# Reshaping a nanobody against a MarR family regulator, trial by trial

The target is a MarR family winged helix-turn-helix transcriptional regulator from *Ligilactobacillus agilis*.

Target sequence: MENFGRLLKLANNSLSKEMNDFASQYGLTGVQMSTLDLLAKSGGILEQSLIEQEFNIKRSTTTVMLQRMEAKQLVERLEAKDDKRKKLVKLLPKAQELVGPAQTYINDSEQKLRANFSQEELAAAKKVLTYLWKGGM

Starting nanobody, numbered sequentially along the chain: QVQLVESGGGLVQAGGSLRLSCGASGTTSGIYLMGWYRQASGKQRELVASIWGGGITDYADSVKGRFTISRDNAKNTVYLQMNSLKPEDTAVYYCKAGVVEGRLAVSYWGQGTQVTVSS

This is the structural model for those sequences.
């Protein structure tokens, strides 16, 4: 019998594989492409710590990922003048070619999900997933 | 250069509500973030809530579910709706704007508005 914890892992593995497969067409990992989407939704700039929180990844791992994206001229890291420990991440113009495809992929995936379930079912699922995400267990 | 003006502070009984406003003027095109910080007497200034250009928000744990930040981009104004106020919310509330200037992120601050919550 499968429990919610196992189902979450299996669903995440499946979604991550699909995103990685899509992103590889653009020479990126799934998390890198998701980062572009997040930055675009933030108006083009966001604090690195919020990226870390969004993907639940360590600061060191996030820094390496962002440095690789910087090397591809997709993002730029900015220092905060009043706190050198804070880094801001800004989308660069070259990334605009990738934001559209990334947003389309994510939106299409969301629409496929919503088309298969009622709003009541989706609301219930959201409650359960949010409870687990916020550390309720 | 950005100038920030807060309003809406005052004295309120515990359980009450206040709405703070902060208007931005000057060279506002580079604003990527607006938000509220507070400083209680004898304590360090702390983040209360912030809102990013695309509408992503961040809240201190102590105010989640009670405070709501929102933004009117047409007026370059940010609001903080404070509900279910507690005596520990008493502080000077400062508006902040994050602005990109060249290759640096620079902060501008308002003068602050006092919020006092009586028991």
């Amino acid at each position: 019998m499968e429990n919610f914890g196992r189902l979450l892992k299996l669903a995440n593995n499946s979604l991550s594989k699909e995103m990685n497969d899509f992103a590889s067409q653009y020479g990126l990992t799934g998390v890198q492409m998701s980062t572009l989407d997040l930055l675009a939704k933030s108006g083009g700039i966001l604090e690195q710590s919020l990226i870390e929180q969004e993907f639940n990844i360590k600061r060191s791992t996030t820094t390496v990922m962002l440095q690789r994206m910087e090397a591809k001229q997709l993002v730029e890291r900015l220092e905060a003048k009043d706190d050198k420990r804070k880094k801001l991440v800004k989308l660069l113009p070259k990334a605009q070619e990738l934001v559209g495809p990334a947003q389309t992929y994510i939106n299409d995936s969301e629409q496929k999900l919503r088309a298969n379930f009622s709003q009541e079912e989706l609301a219930a699922a959201k409650k359960v997933l949010t409870y687990l995400w916020k550390g309720g267990m | 250069q950005v100038q920030l003006v807060e309003s809406g502070g005052g004295l309120v009984q515990a359980g009450g509500s206040l709405r703070l406003s902060c208007g931005a003027s000057g060279t506002t095109s580079g604003i990527y973030l607006m938000g509220w910080y507070r400083q209680a007497s004898g304590k360090q200034r702390e983040l209360v809530a912030s809102i990013w250009g695309g509408g992503i928000t961040d809240y201190a744990d102590s105010v989640k579910g009670r405070f709501t930040i929102s933004r009117d981009n047409a007026k370059n104004t940010v609001y903080l709706q404070m509900n279910s106020l507690k005596p520990e919310d008493t502080a000077v509330y400062y508006c902040k704007a994050g602005v990109v200037e060249g290759r640096l992120a620079v902060s501008y601050w308002g003068q602050g508005t006092q919020v006092t919550v009586s028991s």

Every structure and outcome below is computed by a structure prediction model, and none has been checked by experiment.

## Trial 1: I56->Q

Does I56->Q make the binder stick better to the target?

Result: No, it is predicted to make binding worse, so the starting design remains the template. I56 sits in CDR2, where it packs against the target's S42. Q56 has no position the model is sure of. A likely reason is that a polar side chain gives up the greasy contact isoleucine makes here.

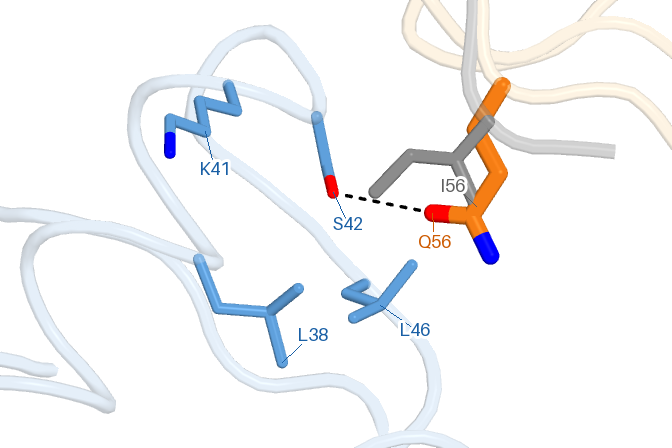
Close-up of I56->Q near target residues L38, K41, S42 and L46, with the old side chain in gray, the new one in orange and the target in blue. Only one of the repeated predictions is pictured each time, with dashes for its possible hydrogen bonds; the discussion ignores those that don't recur across predictions.

## Trial 2: G30->N

Is binding gained or reduced with G30->N?

Result: Neither; predicted binding is about unchanged, and the template stays. Position 30 is in CDR1. The glycine has no steady contact with the target, and the asparagine finds none either. With nothing at the interface lost or won, a flat outcome is unsurprising.

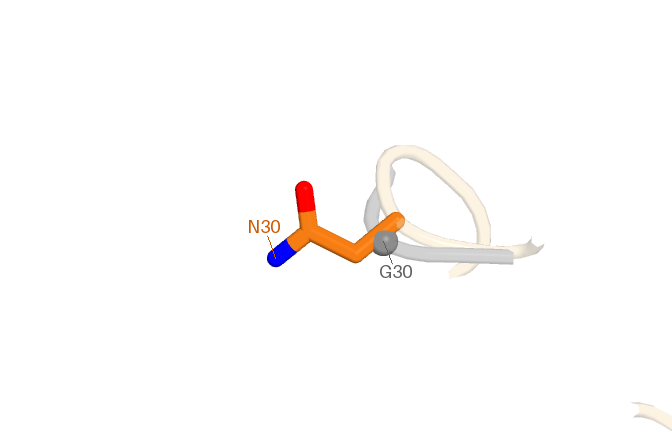
Close-up of G30->N in CDR1, with no target residue close enough to be drawn.

## Trial 3: G54->L with A105->P

Does pairing G54->L in CDR2 with A105->P in CDR3 improve binding to the target?

Result: No, the pair is predicted to make binding worse, and the template is kept. G54 lies near the target's K41, S42 and G43, while L54 stays near K41 alone. A105 forms backbone hydrogen bonds with E79 and K81 and packs on L88. P105 keeps only the K81 bond, though it packs on L78, A80 and L88. Elsewhere, the binder's D58 gains packing on L50 and V100 loses its packing on L78. The lost backbone bond may be part of the cost, but the trial can't separate the two substitutions.

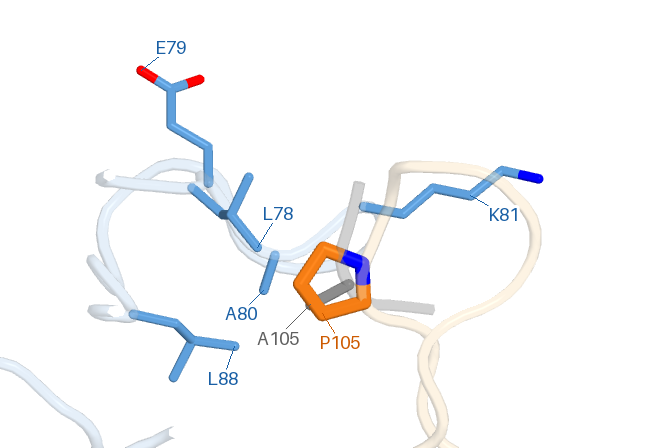
Close-up of A105->P beside target residues L78, E79, A80, K81 and L88.

## Trial 4: D58->Y with L104->E

Do D58->Y in CDR2 and L104->E in CDR3 together make the binder stick better to the target?

Result: Yes, predicted binding improves by a wide margin, and this design becomes the new template. D58 only grazes the target's L50, whereas Y58 packs on both L46 and L50. An aromatic ring probably suits two leucines better than a negative charge does. L104 sits loosely by E79; E104 is just as loose but also comes near K81, whose charge is opposite to its own. How much each substitution contributes is not settled here.

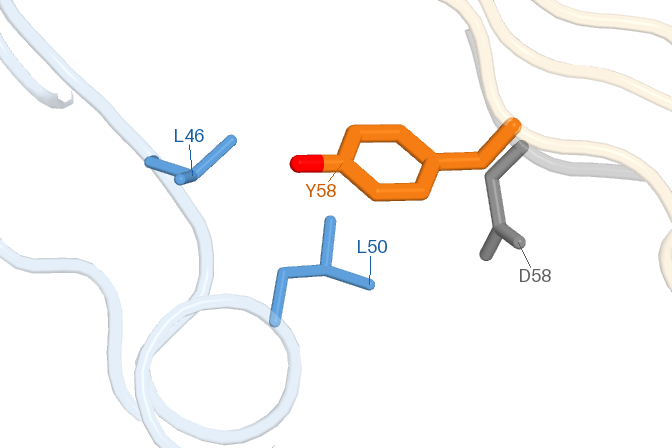
Close-up of D58->Y beside target residues L46 and L50.

## Trial 5: Y58->F with S107->N

Is binding gained or reduced with Y58->F and S107->N?

Result: Reduced, according to the prediction, so the template keeps Y58 and S107. F58 still packs on the target's L50 but no longer on L46. In CDR3, N107 keeps the hydrogen bond that S107 makes to D82. The weaker hold on the leucines may matter, though the pair doesn't show which substitution is to blame.

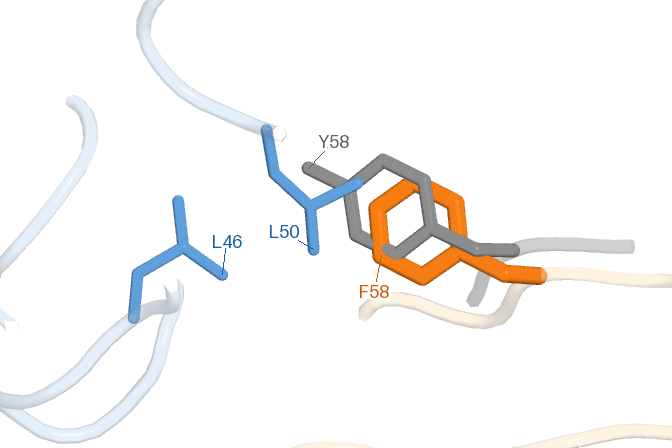
Close-up of Y58->F beside target residues L46 and L50.

## Trial 6: I56->L

Does I56->L improve binding to the target?

Result: No, it's predicted to be roughly neutral, and the template is unchanged. In this template I56 packs on the target's K41 and S42, and L56 keeps only the S42 contact. The two side chains are similar in size and equally greasy, which probably explains why the swap is tolerated.

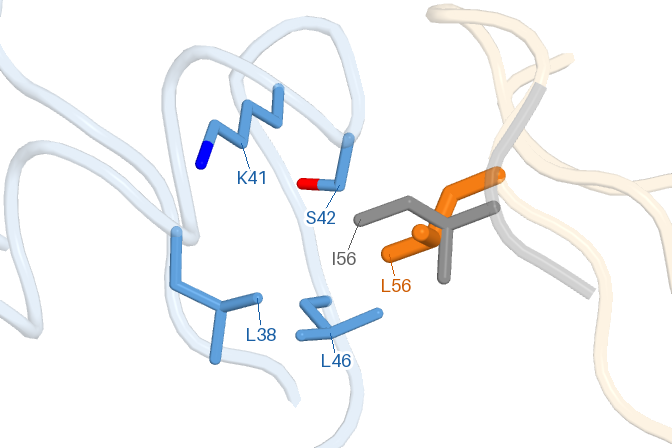
Close-up of I56->L near target residues L38, K41, S42 and L46.

## Trial 7: Y32->F with R103->V

Do Y32->F in CDR1 and R103->V in CDR3 together make the binder stick better to the target?

Result: No, binding is predicted to get worse, and the template stays. F32 packs on the target's I45 and L88 just as Y32 does. R103 lies loosely near L78 and E79, while V103 is near L78 only. Removing a positive charge from beside the acidic E79 could be unhelpful, but the two substitutions arrive together.

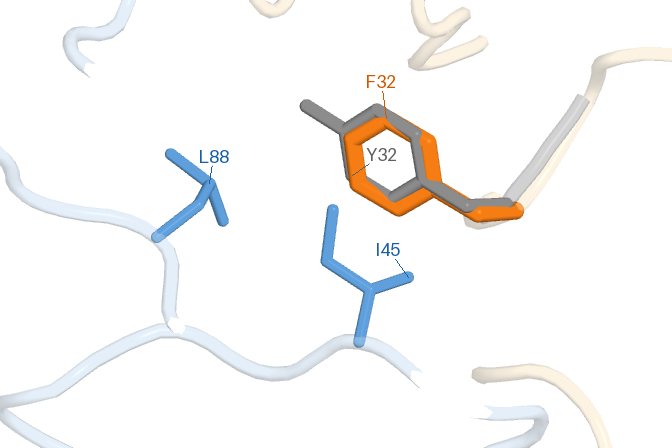
Close-up of Y32->F beside target residues I45 and L88.

## Trial 8: W52->T with G53->D

Is binding gained or reduced with the CDR2 pair W52->T and G53->D?

Result: Reduced, in the model's view, so the template holds. W52 covers a broad patch of the target: I45, L46, E47, L50 and L88. T52 reaches only S42, packing on it and hydrogen bonding to its backbone. G53 makes backbone hydrogen bonds with S42 and G43, and D53 is merely near them. The small threonine probably cannot replace the tryptophan's greasy coverage, but the loss at 53 may count too.

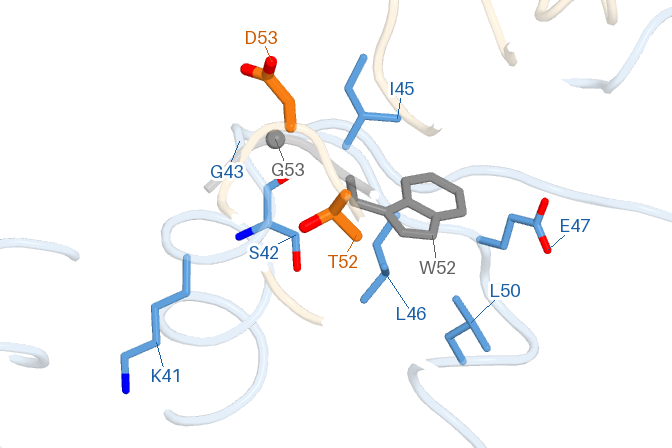
Close-up of W52->T and G53->D near target residues K41, S42, G43, I45, L46, E47 and L50.

## Trial 9: G53->T

Does G53->T improve binding to the target?

Result: No, it is predicted to make binding much worse, and the template keeps its glycine. The backbone hydrogen bonds from G53 to the target's S42 and G43 disappear, leaving T53 with a faint contact to S42. I56 also loses its packing on K41. R103 gains a salt bridge with the target's E76, which evidently doesn't compensate. The likeliest reason is that a bulkier side chain disturbs the close backbone pairing.

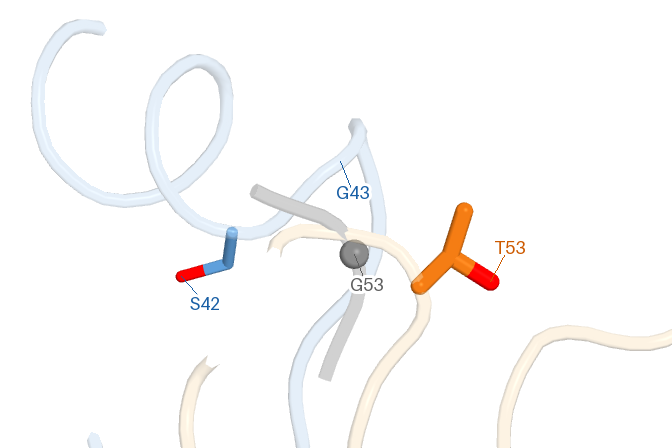
Close-up of G53->T beside target residues S42 and G43.

## Trial 10: S107->I

Does S107->I make the binder stick better to the target?

Result: No, predicted binding is worse, and the template stays as it is. S107 hydrogen bonds to the target's D82. I107 can only pack against that same residue. A greasy side chain is probably a poor partner for a charged aspartate.

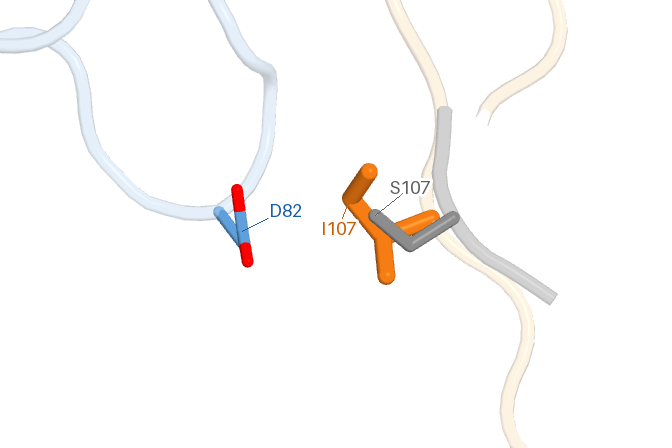
Close-up of S107->I beside target residue D82.

## Trial 11: I56->L with Y58->N

Is binding gained or reduced with I56->L and Y58->N?

Result: Reduced, by prediction, and the template is retained. L56 now packs on the target's L46 instead of K41 and S42. N58 just touches L50, where Y58 packs on L46 and L50. R103 again gains a salt bridge with E76. Since I56->L alone is predicted to be neutral, the loss of the aromatic ring at 58 is the likelier problem, though the pair could behave differently from its parts.

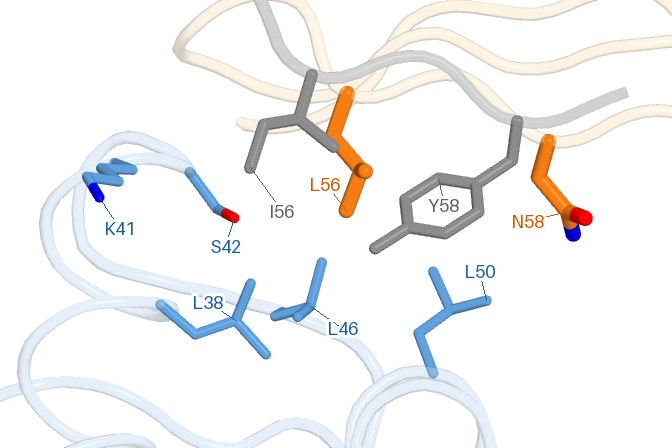
Close-up of I56->L and Y58->N near target residues L38, K41, S42, L46 and L50.

## Trial 12: Y58->D

Does Y58->D improve binding to the target?

Result: No, it is predicted to make binding much worse, so Y58 stays in the template. This substitution restores the starting residue while leaving E104 in place, so it tests position 58 alone. D58 falls back to a slight contact with the target's L50. G53 loses its backbone hydrogen bond with S42, and I56 its packing on K41. A charged side chain facing leucines is the probable cause, and the result suggests that Y58 matters greatly to the gain in trial 4.

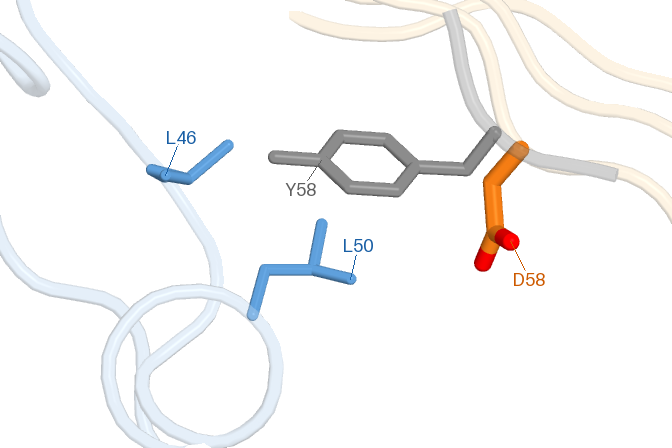
Close-up of Y58->D beside target residues L46 and L50.

## Trial 13: Y32->F

Does Y32->F, on its own, make the binder stick better to the target?

Result: No, binding is predicted to stay roughly where it was, and the template doesn't change. F32 keeps the packing on the target's I45 and L88, while I56 loses K41. The aromatic ring seems to be enough here without the hydroxyl. That shifts suspicion for trial 7 towards R103->V, without proving it.

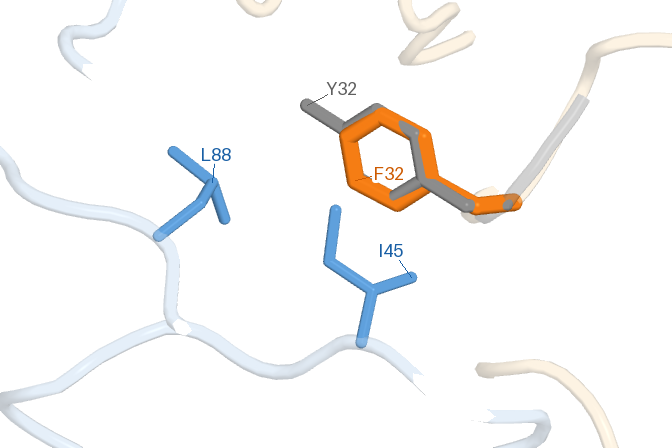
Close-up of Y32->F, tested alone, beside target residues I45 and L88.

## Trial 14: W52->L

Is binding gained or reduced with W52->L?

Result: Reduced, the model predicts, and the template keeps W52. L52 packs only on the target's S42, giving up I45, L46, E47, L50 and L88. V100 gains packing on I45 and R103 a salt bridge with E76, yet the outcome is still worse. Leucine is greasy but smaller, so size and aromaticity both seem to matter.

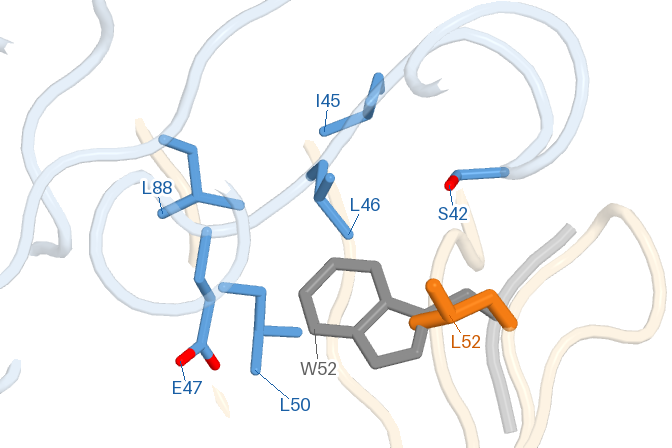
Close-up of W52->L near target residues S42, I45, L46, E47, L50 and L88.

## Trial 15: L33->M

Does L33->M improve binding to the target?

Result: Yes, predicted binding is better, and this design becomes the new template. Position 33 is in CDR1, and neither leucine nor methionine has a steady contact with the target. The one listed change is a loss, I56's packing on K41. The contacts therefore don't explain the gain.

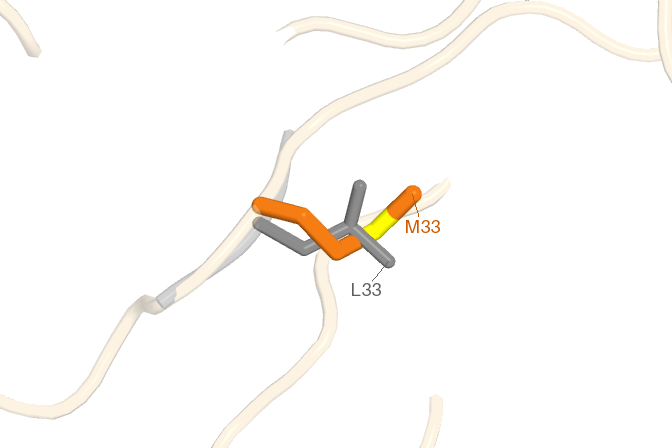
Close-up of L33->M in CDR1, with no target residue close enough to be drawn.

## Trial 16: G53->F with S107->N

Do G53->F and S107->N together make the binder stick better to the target?

Result: No, the pair is predicted to make binding worse, and the template remains. F53 keeps the backbone hydrogen bond with the target's S42 but loses the one with G43. N107 is only near D82, without the hydrogen bond of S107. W52 gains packing on S42, and G54 a backbone bond to it. The two lost hydrogen bonds may outweigh these gains, but the blame can't be divided.

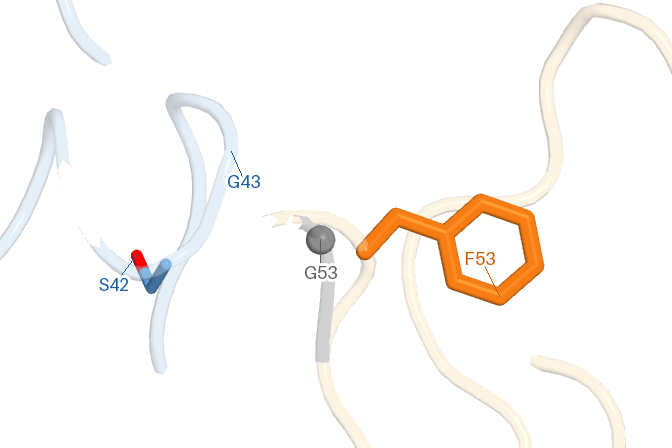
Close-up of G53->F beside target residues S42 and G43.

## Trial 17: G53->R with E104->D

Is binding gained or reduced with G53->R and E104->D?

Result: Reduced, as predicted by the model, so the template is kept. R53 uses its side chain to hydrogen bond to the backbone of the target's G43, replacing the glycine's own backbone bonds to S42 and G43. D104 still packs on K81 and adds a salt bridge. W52 and G54 gain the same S42 contacts as in trial 16, but V100 loses L78 and A105 loses its backbone bond with E79. Fewer backbone bonds at 53 and 105 may explain the drop, with neither substitution isolated.

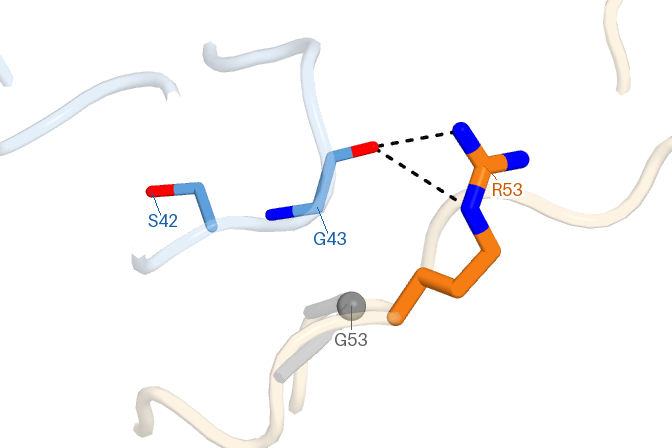
Close-up of G53->R beside target residues S42 and G43.

## Trial 18: Y32->L

Does Y32->L improve binding to the target?

Result: No, it is predicted to make binding much worse, and the template stands. L32 still packs on the target's I45 and L88, and I56 even gains K41, so the contacts alone don't account for the drop. As phenylalanine is tolerated here, the missing aromatic ring is the likely difference.

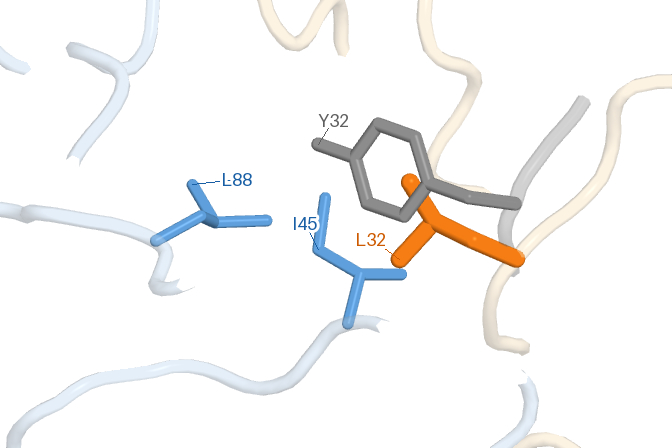
Close-up of Y32->L beside target residues I45 and L88.

## The best design

The overall best is the design from trial 15, which carries L33->M, D58->Y and L104->E. It is predicted to bind far better than the start, and the model is moderately confident in its interface.

Final sequence: QVQLVESGGGLVQAGGSLRLSCGASGTTSGIYMMGWYRQASGKQRELVASIWGGGITYYADSVKGRFTISRDNAKNTVYLQMNSLKPEDTAVYYCKAGVVEGREAVSYWGQGTQVTVSS

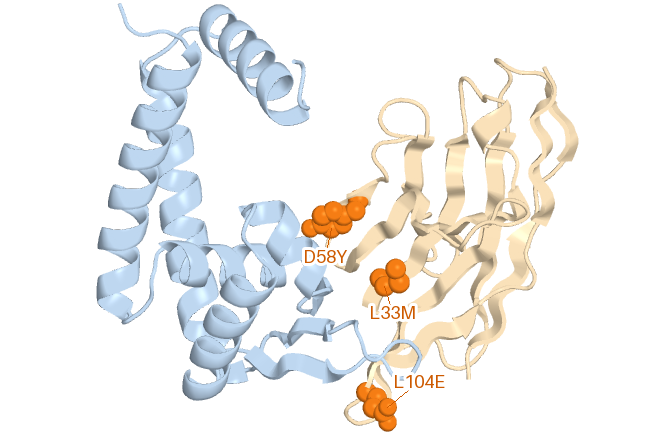
The whole final complex, with the target in pale blue, the binder in pale orange and the side chains changed by L33->M, D58->Y and L104->E as orange spheres.

## What this target wants from a binder

The predictions favor aromatic side chains over the target's greasy patch of I45, L46, L50 and L88. Position 52 wants tryptophan: leucine alone does worse, as does threonine paired with G53->D. Position 58 wants tyrosine. Aspartate is much worse there, and phenylalanine and asparagine also lose, though only in pairs. Position 32 accepts tyrosine or phenylalanine but not leucine. Position 56 takes isoleucine or leucine, while glutamine is worse.

Beside S42 and G43, the predictions favor glycine at 53, whose backbone bonds to both. Threonine alone is much worse, and aspartate, phenylalanine and arginine all lose in pairs. Along the strand at E79 and K81, A105 provides similar backbone bonds, and proline is best avoided, with the caution that it was tried only alongside G54->L.

Near D82, serine at 107 is favored over isoleucine; asparagine appears only in losing pairs. Keeping R103 near the acidic E79 looks sensible but isn't proven. E104 suits K81 by charge, yet its own share of the gain is unknown. Methionine at 33 helps for reasons the contacts don't show, and position 30 seems indifferent. Two binder lysines, K64 near K134 and K96 near K86, face like charges and remain untested.